# Fitting a helical minibinder to a basic surface on a YlxR domain protein

The site on this YlxR domain-containing protein from Bacillaceae is crowded with arginines and lysines, interspersed with loops bearing glycine and proline. A binder has to accommodate those positive charges while covering the uncharged surface between them, and salt bridges exposed to water must compete with the solvent.

Target sequence: MAKKIPMRKCIITGEEKPKKELVRVVRDPDNTVFVDRSGKKNGRGAYLTDSDDVFLQAKAKDSLSRHLKVNISSDDYDRLIEERRGVKHER

Starting 74-residue minibinder: MSEEEEKILKKFFKLFKKYMKENGIDNTDDYIDYMFDFLEELDMNDEEFADLVYEIVYKILREKNPEIFKKFLQ

Here is the predicted structure of the unmutated complex.
């Protein structure tokens, strides 16, 4: 009985999509920010469309700092972009 | 924990218990995982209240004192 498809909104595009079609970025209790491929890491999540363009827009606007309520450096964004590229897997 | 923080958690856990009941969650051995699932849904619907809850929950977890949450599940 898997008819409920969890939906999330991309913080850059504003589009609602199935959670599994988006990239979750998590801030954990120690303020470590990382890409969460499992969707199960406990923390505050922000969701982004799975593309270089959207992540670069997030970096340019510093959108993750606002949504995760933590300061995120340019170097952090570069690391997150690399982490996203490593989590681009087939279904 | 301050009186204000306690009031915020009481309100949150009242809602969380309702969420658990509505979703057929009887076994609370993994309540932390379910708690974070619900908190993410709350964040979508009431960001200001979710902000308050995240900060308190994060403080409790940083202090390694998660048994406090069981007090509110009663």
């Amino acid at each position: 009985m898997a008819k409920k498809i969890p939906m999330r909104k991309c913080i850059i595009t504003g589009e609602e999509k199935p959670k599994k079609e988006l990239v979750r970025v998590v801030r954990d209790p120690d303020n470590t920010v990382f890409v969460d491929r499992s969707g199960k890491k406990n923390g505050r999540g922000a969701y982004l469309t799975d593309s270089d363009d959207v992540f670069l827009q997030a970096k340019a606007k510093d959108s993750l700092s606002r949504h995760l309520k933590v300061n995120i450096s340019s170097d952090d964004y570069d690391r997150l972009i690399e982490e996203r590229r490593g989590v681009k897997h087939e279904r | 924990m301050s009186e204000e923080e306690e009031k915020i958690l009481k309100k949150f856990f009242k809602l969380f218990k309702k969420y658990m009941k509505e979703n057929g969650i009887d076994n609370t051995d993994d309540y932390i995982d379910y708690m974070f699932d619900f908190l993410e849904e709350l964040d979508m619907n009431d960001e200001e209240f979710a902000d308050l809850v995240y900060e308190i929950v994060y403080k409790i977890l940083r202090e390694k004192n998660p048994e406090i949450f069981k007090k509110f599940l009663q």

The binder faces the site with helices 2 and 3. Each round is compared with the reference, the best design so far. All structures and outcomes here are computed predictions, untested by experiment.

## Round 1: E40->R and Y58->Q

With E40->R and Y58->Q applied, predicted binding is greatly reduced. Binder E40 pairs with target R8, K19 and R24 and hydrogen-bonds to Y47, while binder Y58 covers target R27 to P29 and G43. The variant has no reliable pose. Arginine in that basic cluster probably brings repulsion, though either replacement could be responsible.

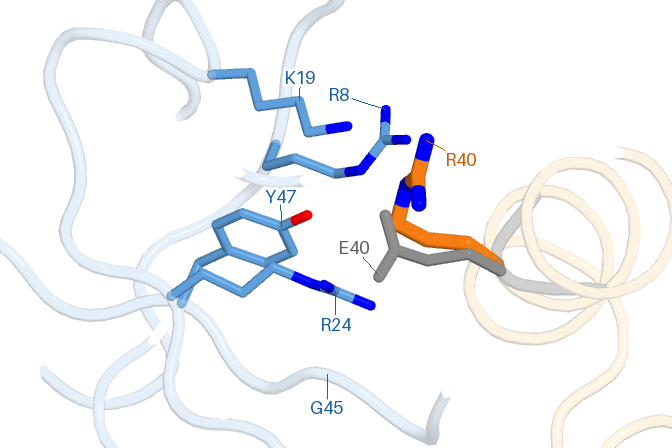
E40->R overlaid on the earlier pose near target R8, K19, R24 and Y47, with the old side chain gray, the new orange and target residues blue. Throughout, dashed lines are the polar contacts of just the one model drawn; some don't hold up in repeat predictions, and the text doesn't count them.

## Round 2: Y54->H

Applied to the reference, Y54->H is predicted to disfavor binding strongly. Both rings lie against target R44, but histidine is smaller and more polar, presumably a poorer partner for arginine. Helix 2 contacts also shift: binder D37 gains salt bridges, while D33, E40 and M44 each lose an interaction.

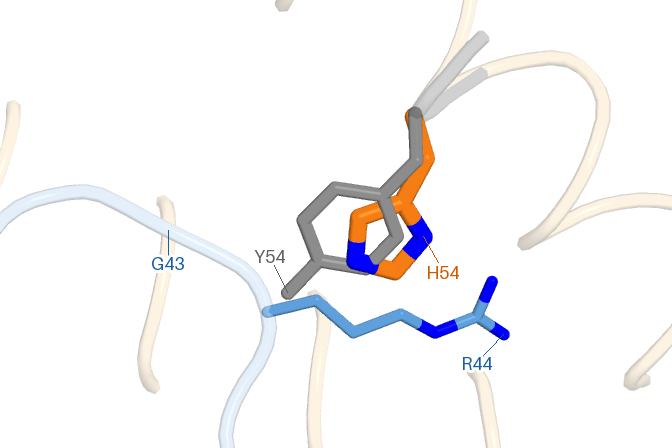
Y54->H beside target G43 and R44.

## Round 3: D37->E and Y58->L

After D37->E and Y58->L, the binder is expected to bind tighter, and this becomes the reference. Binder D37 has no persistent contact, whereas the longer glutamate reaches target R8 and K19. Leucine keeps the contact with target P29 but gives up tyrosine's backbone hydrogen bonds, and binder D33 loses its bond to target N42. Neither replacement can be credited alone.

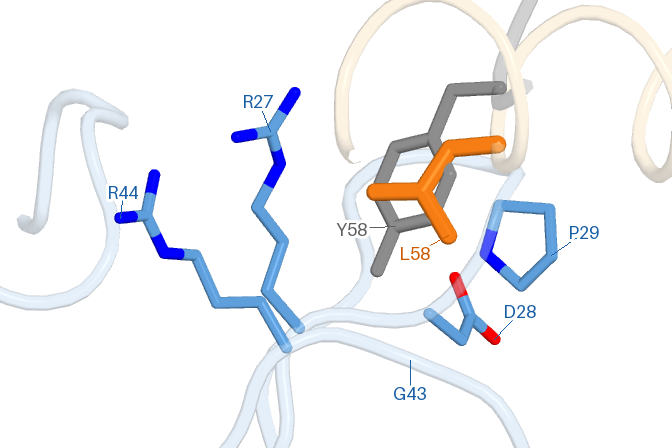
Y58->L among target R27, D28, P29, G43 and R44.

## Round 4: E41->W and Y54->D

With E41->W and Y54->D applied, modelled binding falls sharply. Binder E41 only grazes target R8, while binder Y54 rests on target R44. No trustworthy pose emerges, so the added bulk and the lost ring both remain suspects.

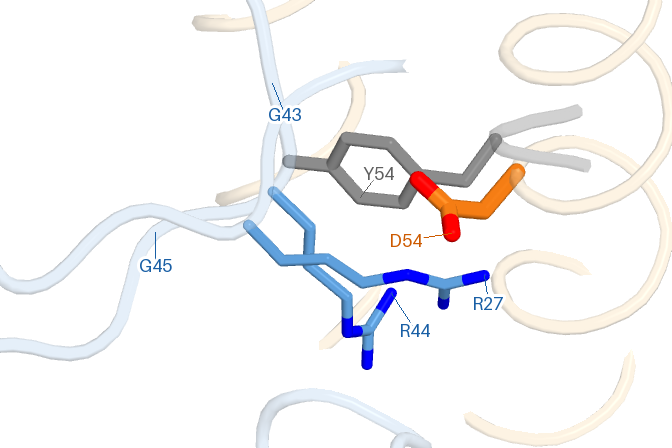
Y54->D near target R27, G43, R44 and G45.

## Round 5: E37->Q and E47->Q

Applied to the reference, E37->Q and E47->Q are predicted to be about binding-neutral, and the glutamates stay. The amides lose the salt bridges from position 37 to target R8 and K19, and from 47 to target K69. These pairs seem dispensable, which cautions against crediting round 3 to the new bridges.

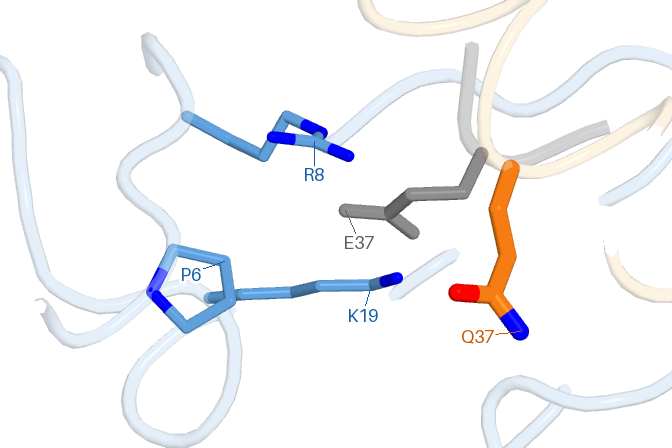
E37->Q near target P6, R8 and K19.

## Round 6: E47->P and D51->K

After E47->P and D51->K, the binder is expected to bind far more loosely. Proline makes no lasting contact, and lysine merely touches target K69 where aspartate bridged R44 and K69. Since round 5 tolerates losing the charge at 47, the likelier causes are charge reversal at 51 or proline disturbing helix 3.

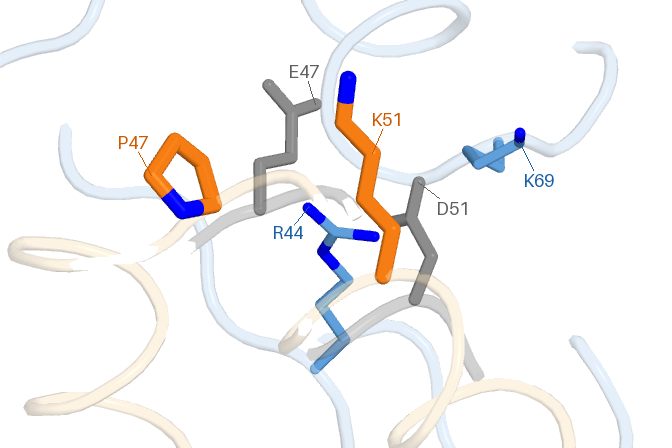
E47->P and D51->K near target R44 and K69.

## Round 7: F36->Y and L58->A

With F36->Y and L58->A applied, predicted binding is reduced. Position 36 still covers target N42 and G43, and 58 still touches target P29, though binder E37 loses its bridge to target R8. Alanine probably buries less of the proline, but the added hydroxyl at 36 could also cost something.

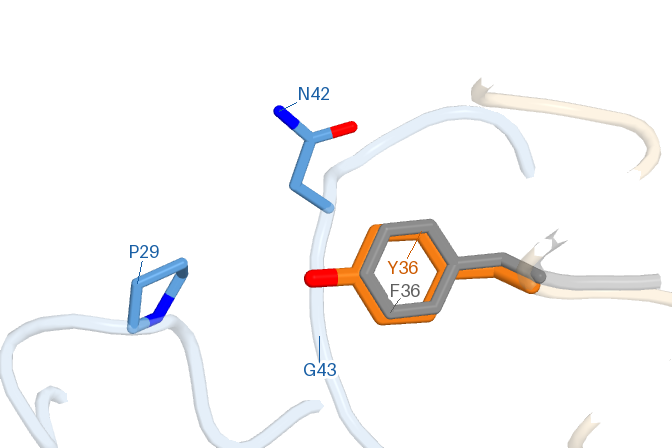
F36->Y near target P29, N42 and G43.

## Round 8: Y19->W

Applied to the reference, Y19->W leaves computed binding about the same and is not kept. This helix 1 position makes no steady target contact with either ring.

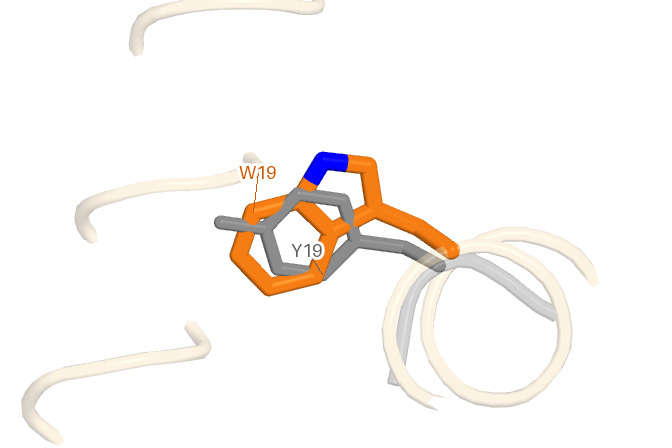
Y19->W, with no target residue close enough to draw.

## Round 9: E3->K

After E3->K, the binder is expected to bind much as before, and E3 stays. Neither side chain engages the target, so this helix 1 charge is probably too remote to matter.

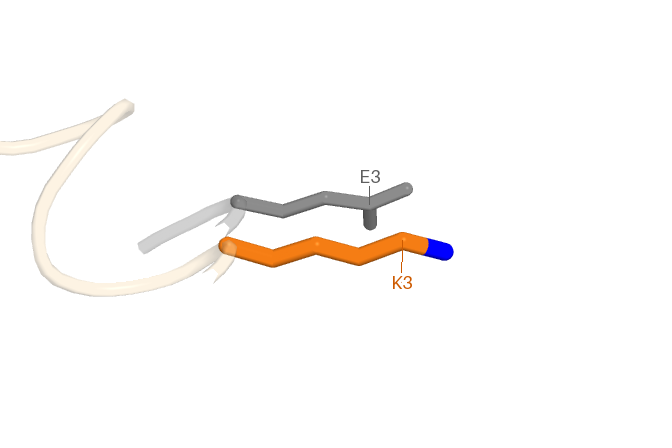
E3->K, with no target residue within drawing range.

## Round 10: Y34->H and Y54->R

With Y34->H and Y54->R applied, predicted binding is greatly reduced. Binder Y34 has no stable target contact, and the variant's pose is too uncertain to read. Arginine at 54 would face target R44, a plausible repulsion, although the replacement at 34 might also unsettle the binder.

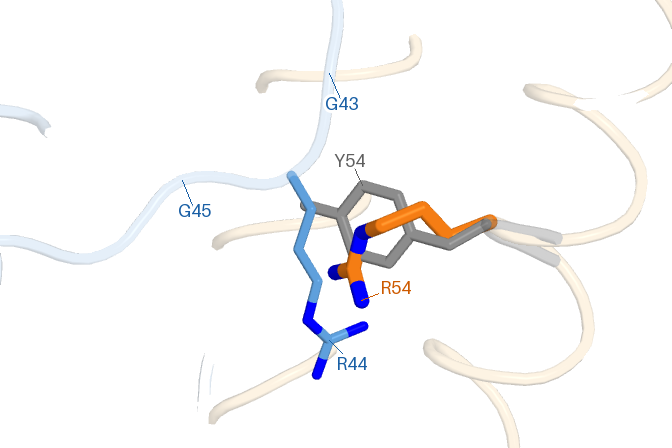
Y54->R near target G43, R44 and G45.

## Round 11: D33->Y

Applied to the reference, D33->Y is predicted to favor binding, and it is carried forward. Aspartate only brushes target K40 and N42, whereas tyrosine settles against K40. A lysine offers a hydrocarbon stem as well as a charge, and covering that stem probably explains the gain.

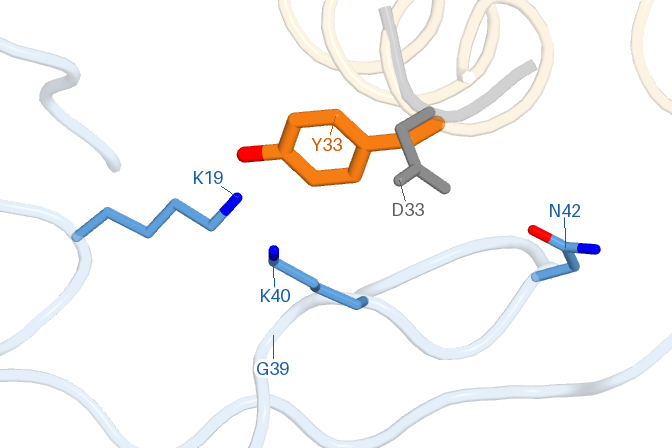
D33->Y near target K19, G39, K40 and N42.

## Round 12: F36->R

After F36->R, the binder is expected to bind more loosely. Phenylalanine lies over target N42 and G43. Arginine instead hydrogen-bonds to N42 and the backbone of G39 and K40, but approaches the like charge of target R24, and binder Y33 loses its contact with K40. The new bonds apparently cannot repay the repulsion and lost packing.

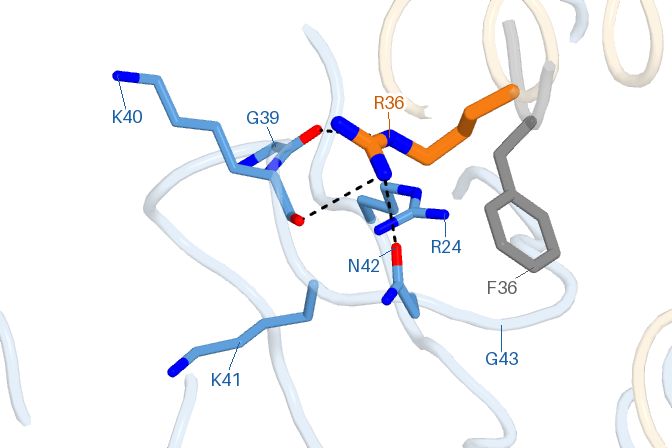
F36->R among target R24, G39, K40, N42 and G43.

## Round 13: R62->I

With R62->I applied, modelled binding is reduced. Both side chains touch target P29, but only arginine hydrogen-bonds to its backbone. Losing that bond probably outweighs the new packing of binder E40 and M44 against target R8.

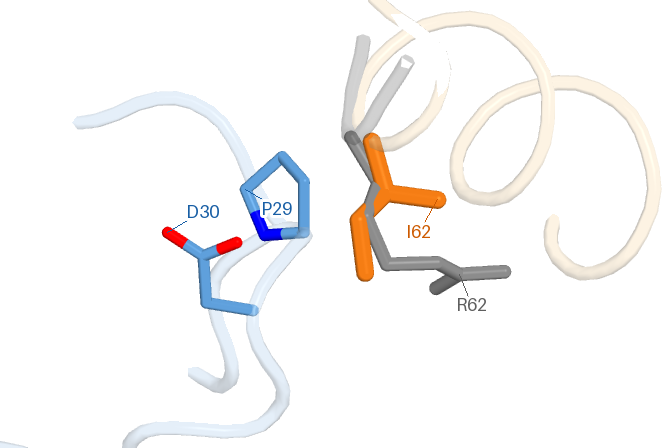
R62->I beside target P29 and D30.

## Round 14: E22->I

Applied to the reference, E22->I is computed to be roughly binding-neutral and is not retained. Neither residue at this helix 1 position holds a target contact.

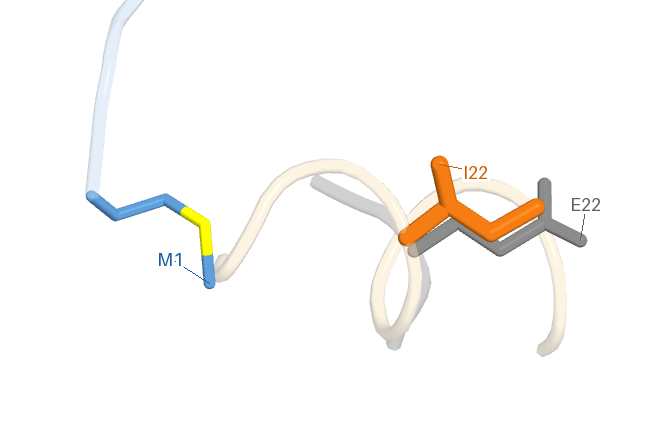
E22->I with target M1.

## Round 15: D51->E and L61->I

After D51->E and L61->I, the binder is expected to bind more loosely. Glutamate touches target K69 but loses aspartate's salt bridges to R44 and K69, while isoleucine still meets target P29. Side-chain length may matter at 51, though branching at 61 could contribute.

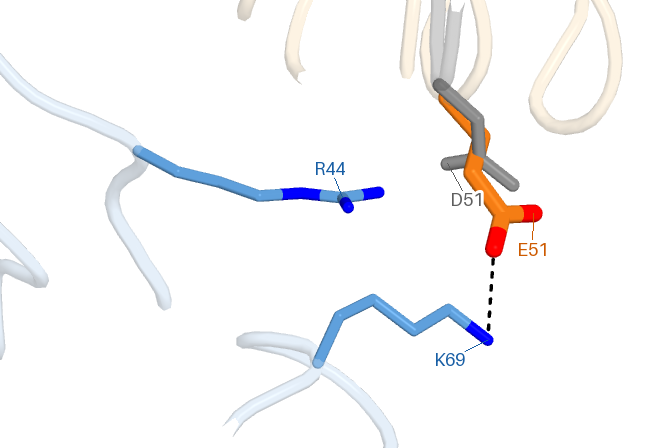
D51->E near target R44 and K69.

## Round 16: L61->Y

With L61->Y applied, predicted binding is reduced. Tyrosine contacts target P29 just as leucine does, and binder M44 gains a contact with target R8. The contacts do not explain the decline; leucine's shape may simply fit better.

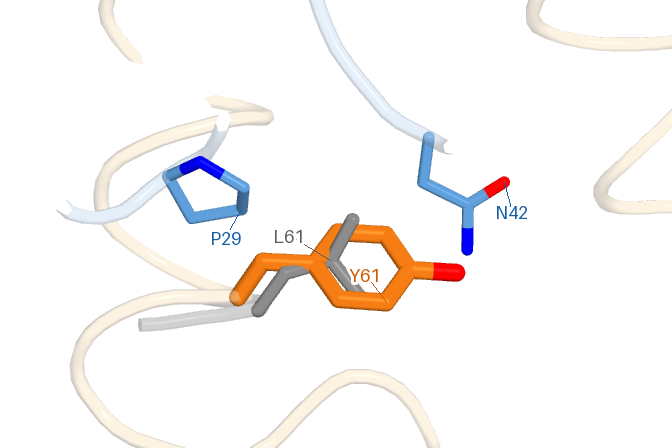
L61->Y near target P29 and N42.

## Round 17: Y54->R and L61->F

Applied to the reference, Y54->R and L61->F are predicted to disfavor binding strongly. The tyrosine on target R44 and the leucine on target P29 both go, and no dependable pose remains. This echoes round 10, but again arginine is not tested alone.

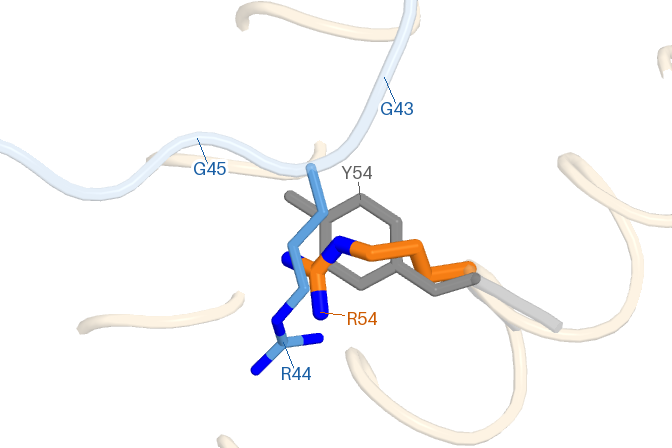
Y54->R beside target G43, R44 and G45.

## Round 18: Y54->D

After Y54->D, the binder is expected to bind more loosely. Aspartate keeps contact with target R44 and even forms a salt bridge to it. Binder E40 also gains contacts, while binder R62 draws near the like charge of target R27. Together with round 2, this suggests that tyrosine's broad ring serves R44 better than a smaller polar group, even an oppositely charged one.

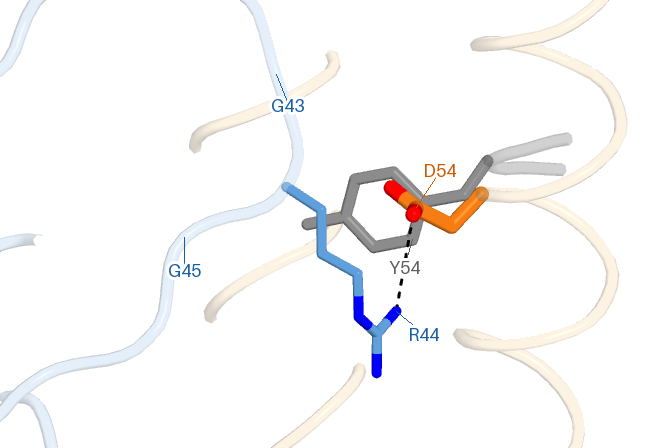
Y54->D beside target G43, R44 and G45.

## The best design

The best design is the reference from round 11, carrying D33->Y, D37->E and Y58->L. Its interface is modelled with confidence, and it is predicted to bind far better than the start.

Final sequence: MSEEEEKILKKFFKLFKKYMKENGIDNTDDYIYYMFEFLEELDMNDEEFADLVYEIVLKILREKNPEIFKKFLQ

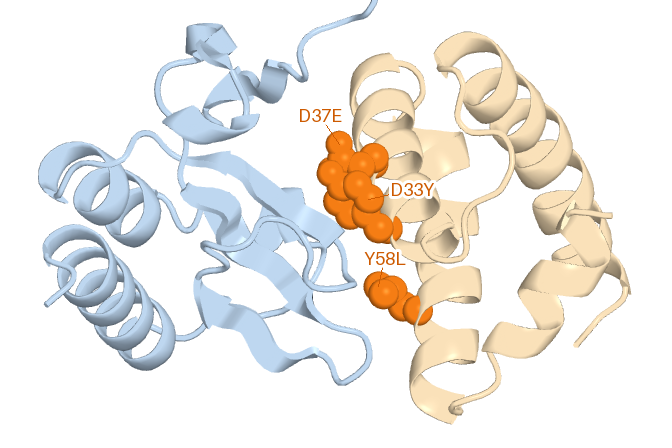
The final complex, with the target pale blue, the binder pale orange and side chains that differ from the start as orange spheres.

## What this target wants

The predictions favor an acidic face interspersed with well-fitted nonpolar side chains. Binder E40 pairs with target R8 and R24 and bonds to Y47, while binder D51 bridges target R44 and K69, although neither is tested alone. Binder D43 and E55 add untested bridges to target R44 and R27. The charges at binder 37 and 47 appear optional.

The favored aromatics are Y33 on target K40, F36 over target N42 and G43, and Y54 on target R44, where every variant tried is predicted to bind worse. Around target P29, the predictions favor leucines at 58 and 61, with R62 supplying a backbone hydrogen bond.

They argue against positive charge at binder 36 and probably at 40, 51 and 54, against an aromatic ring at 61, and against trading Y54 for a salt bridge. The helix 1 replacements tried make little predicted difference.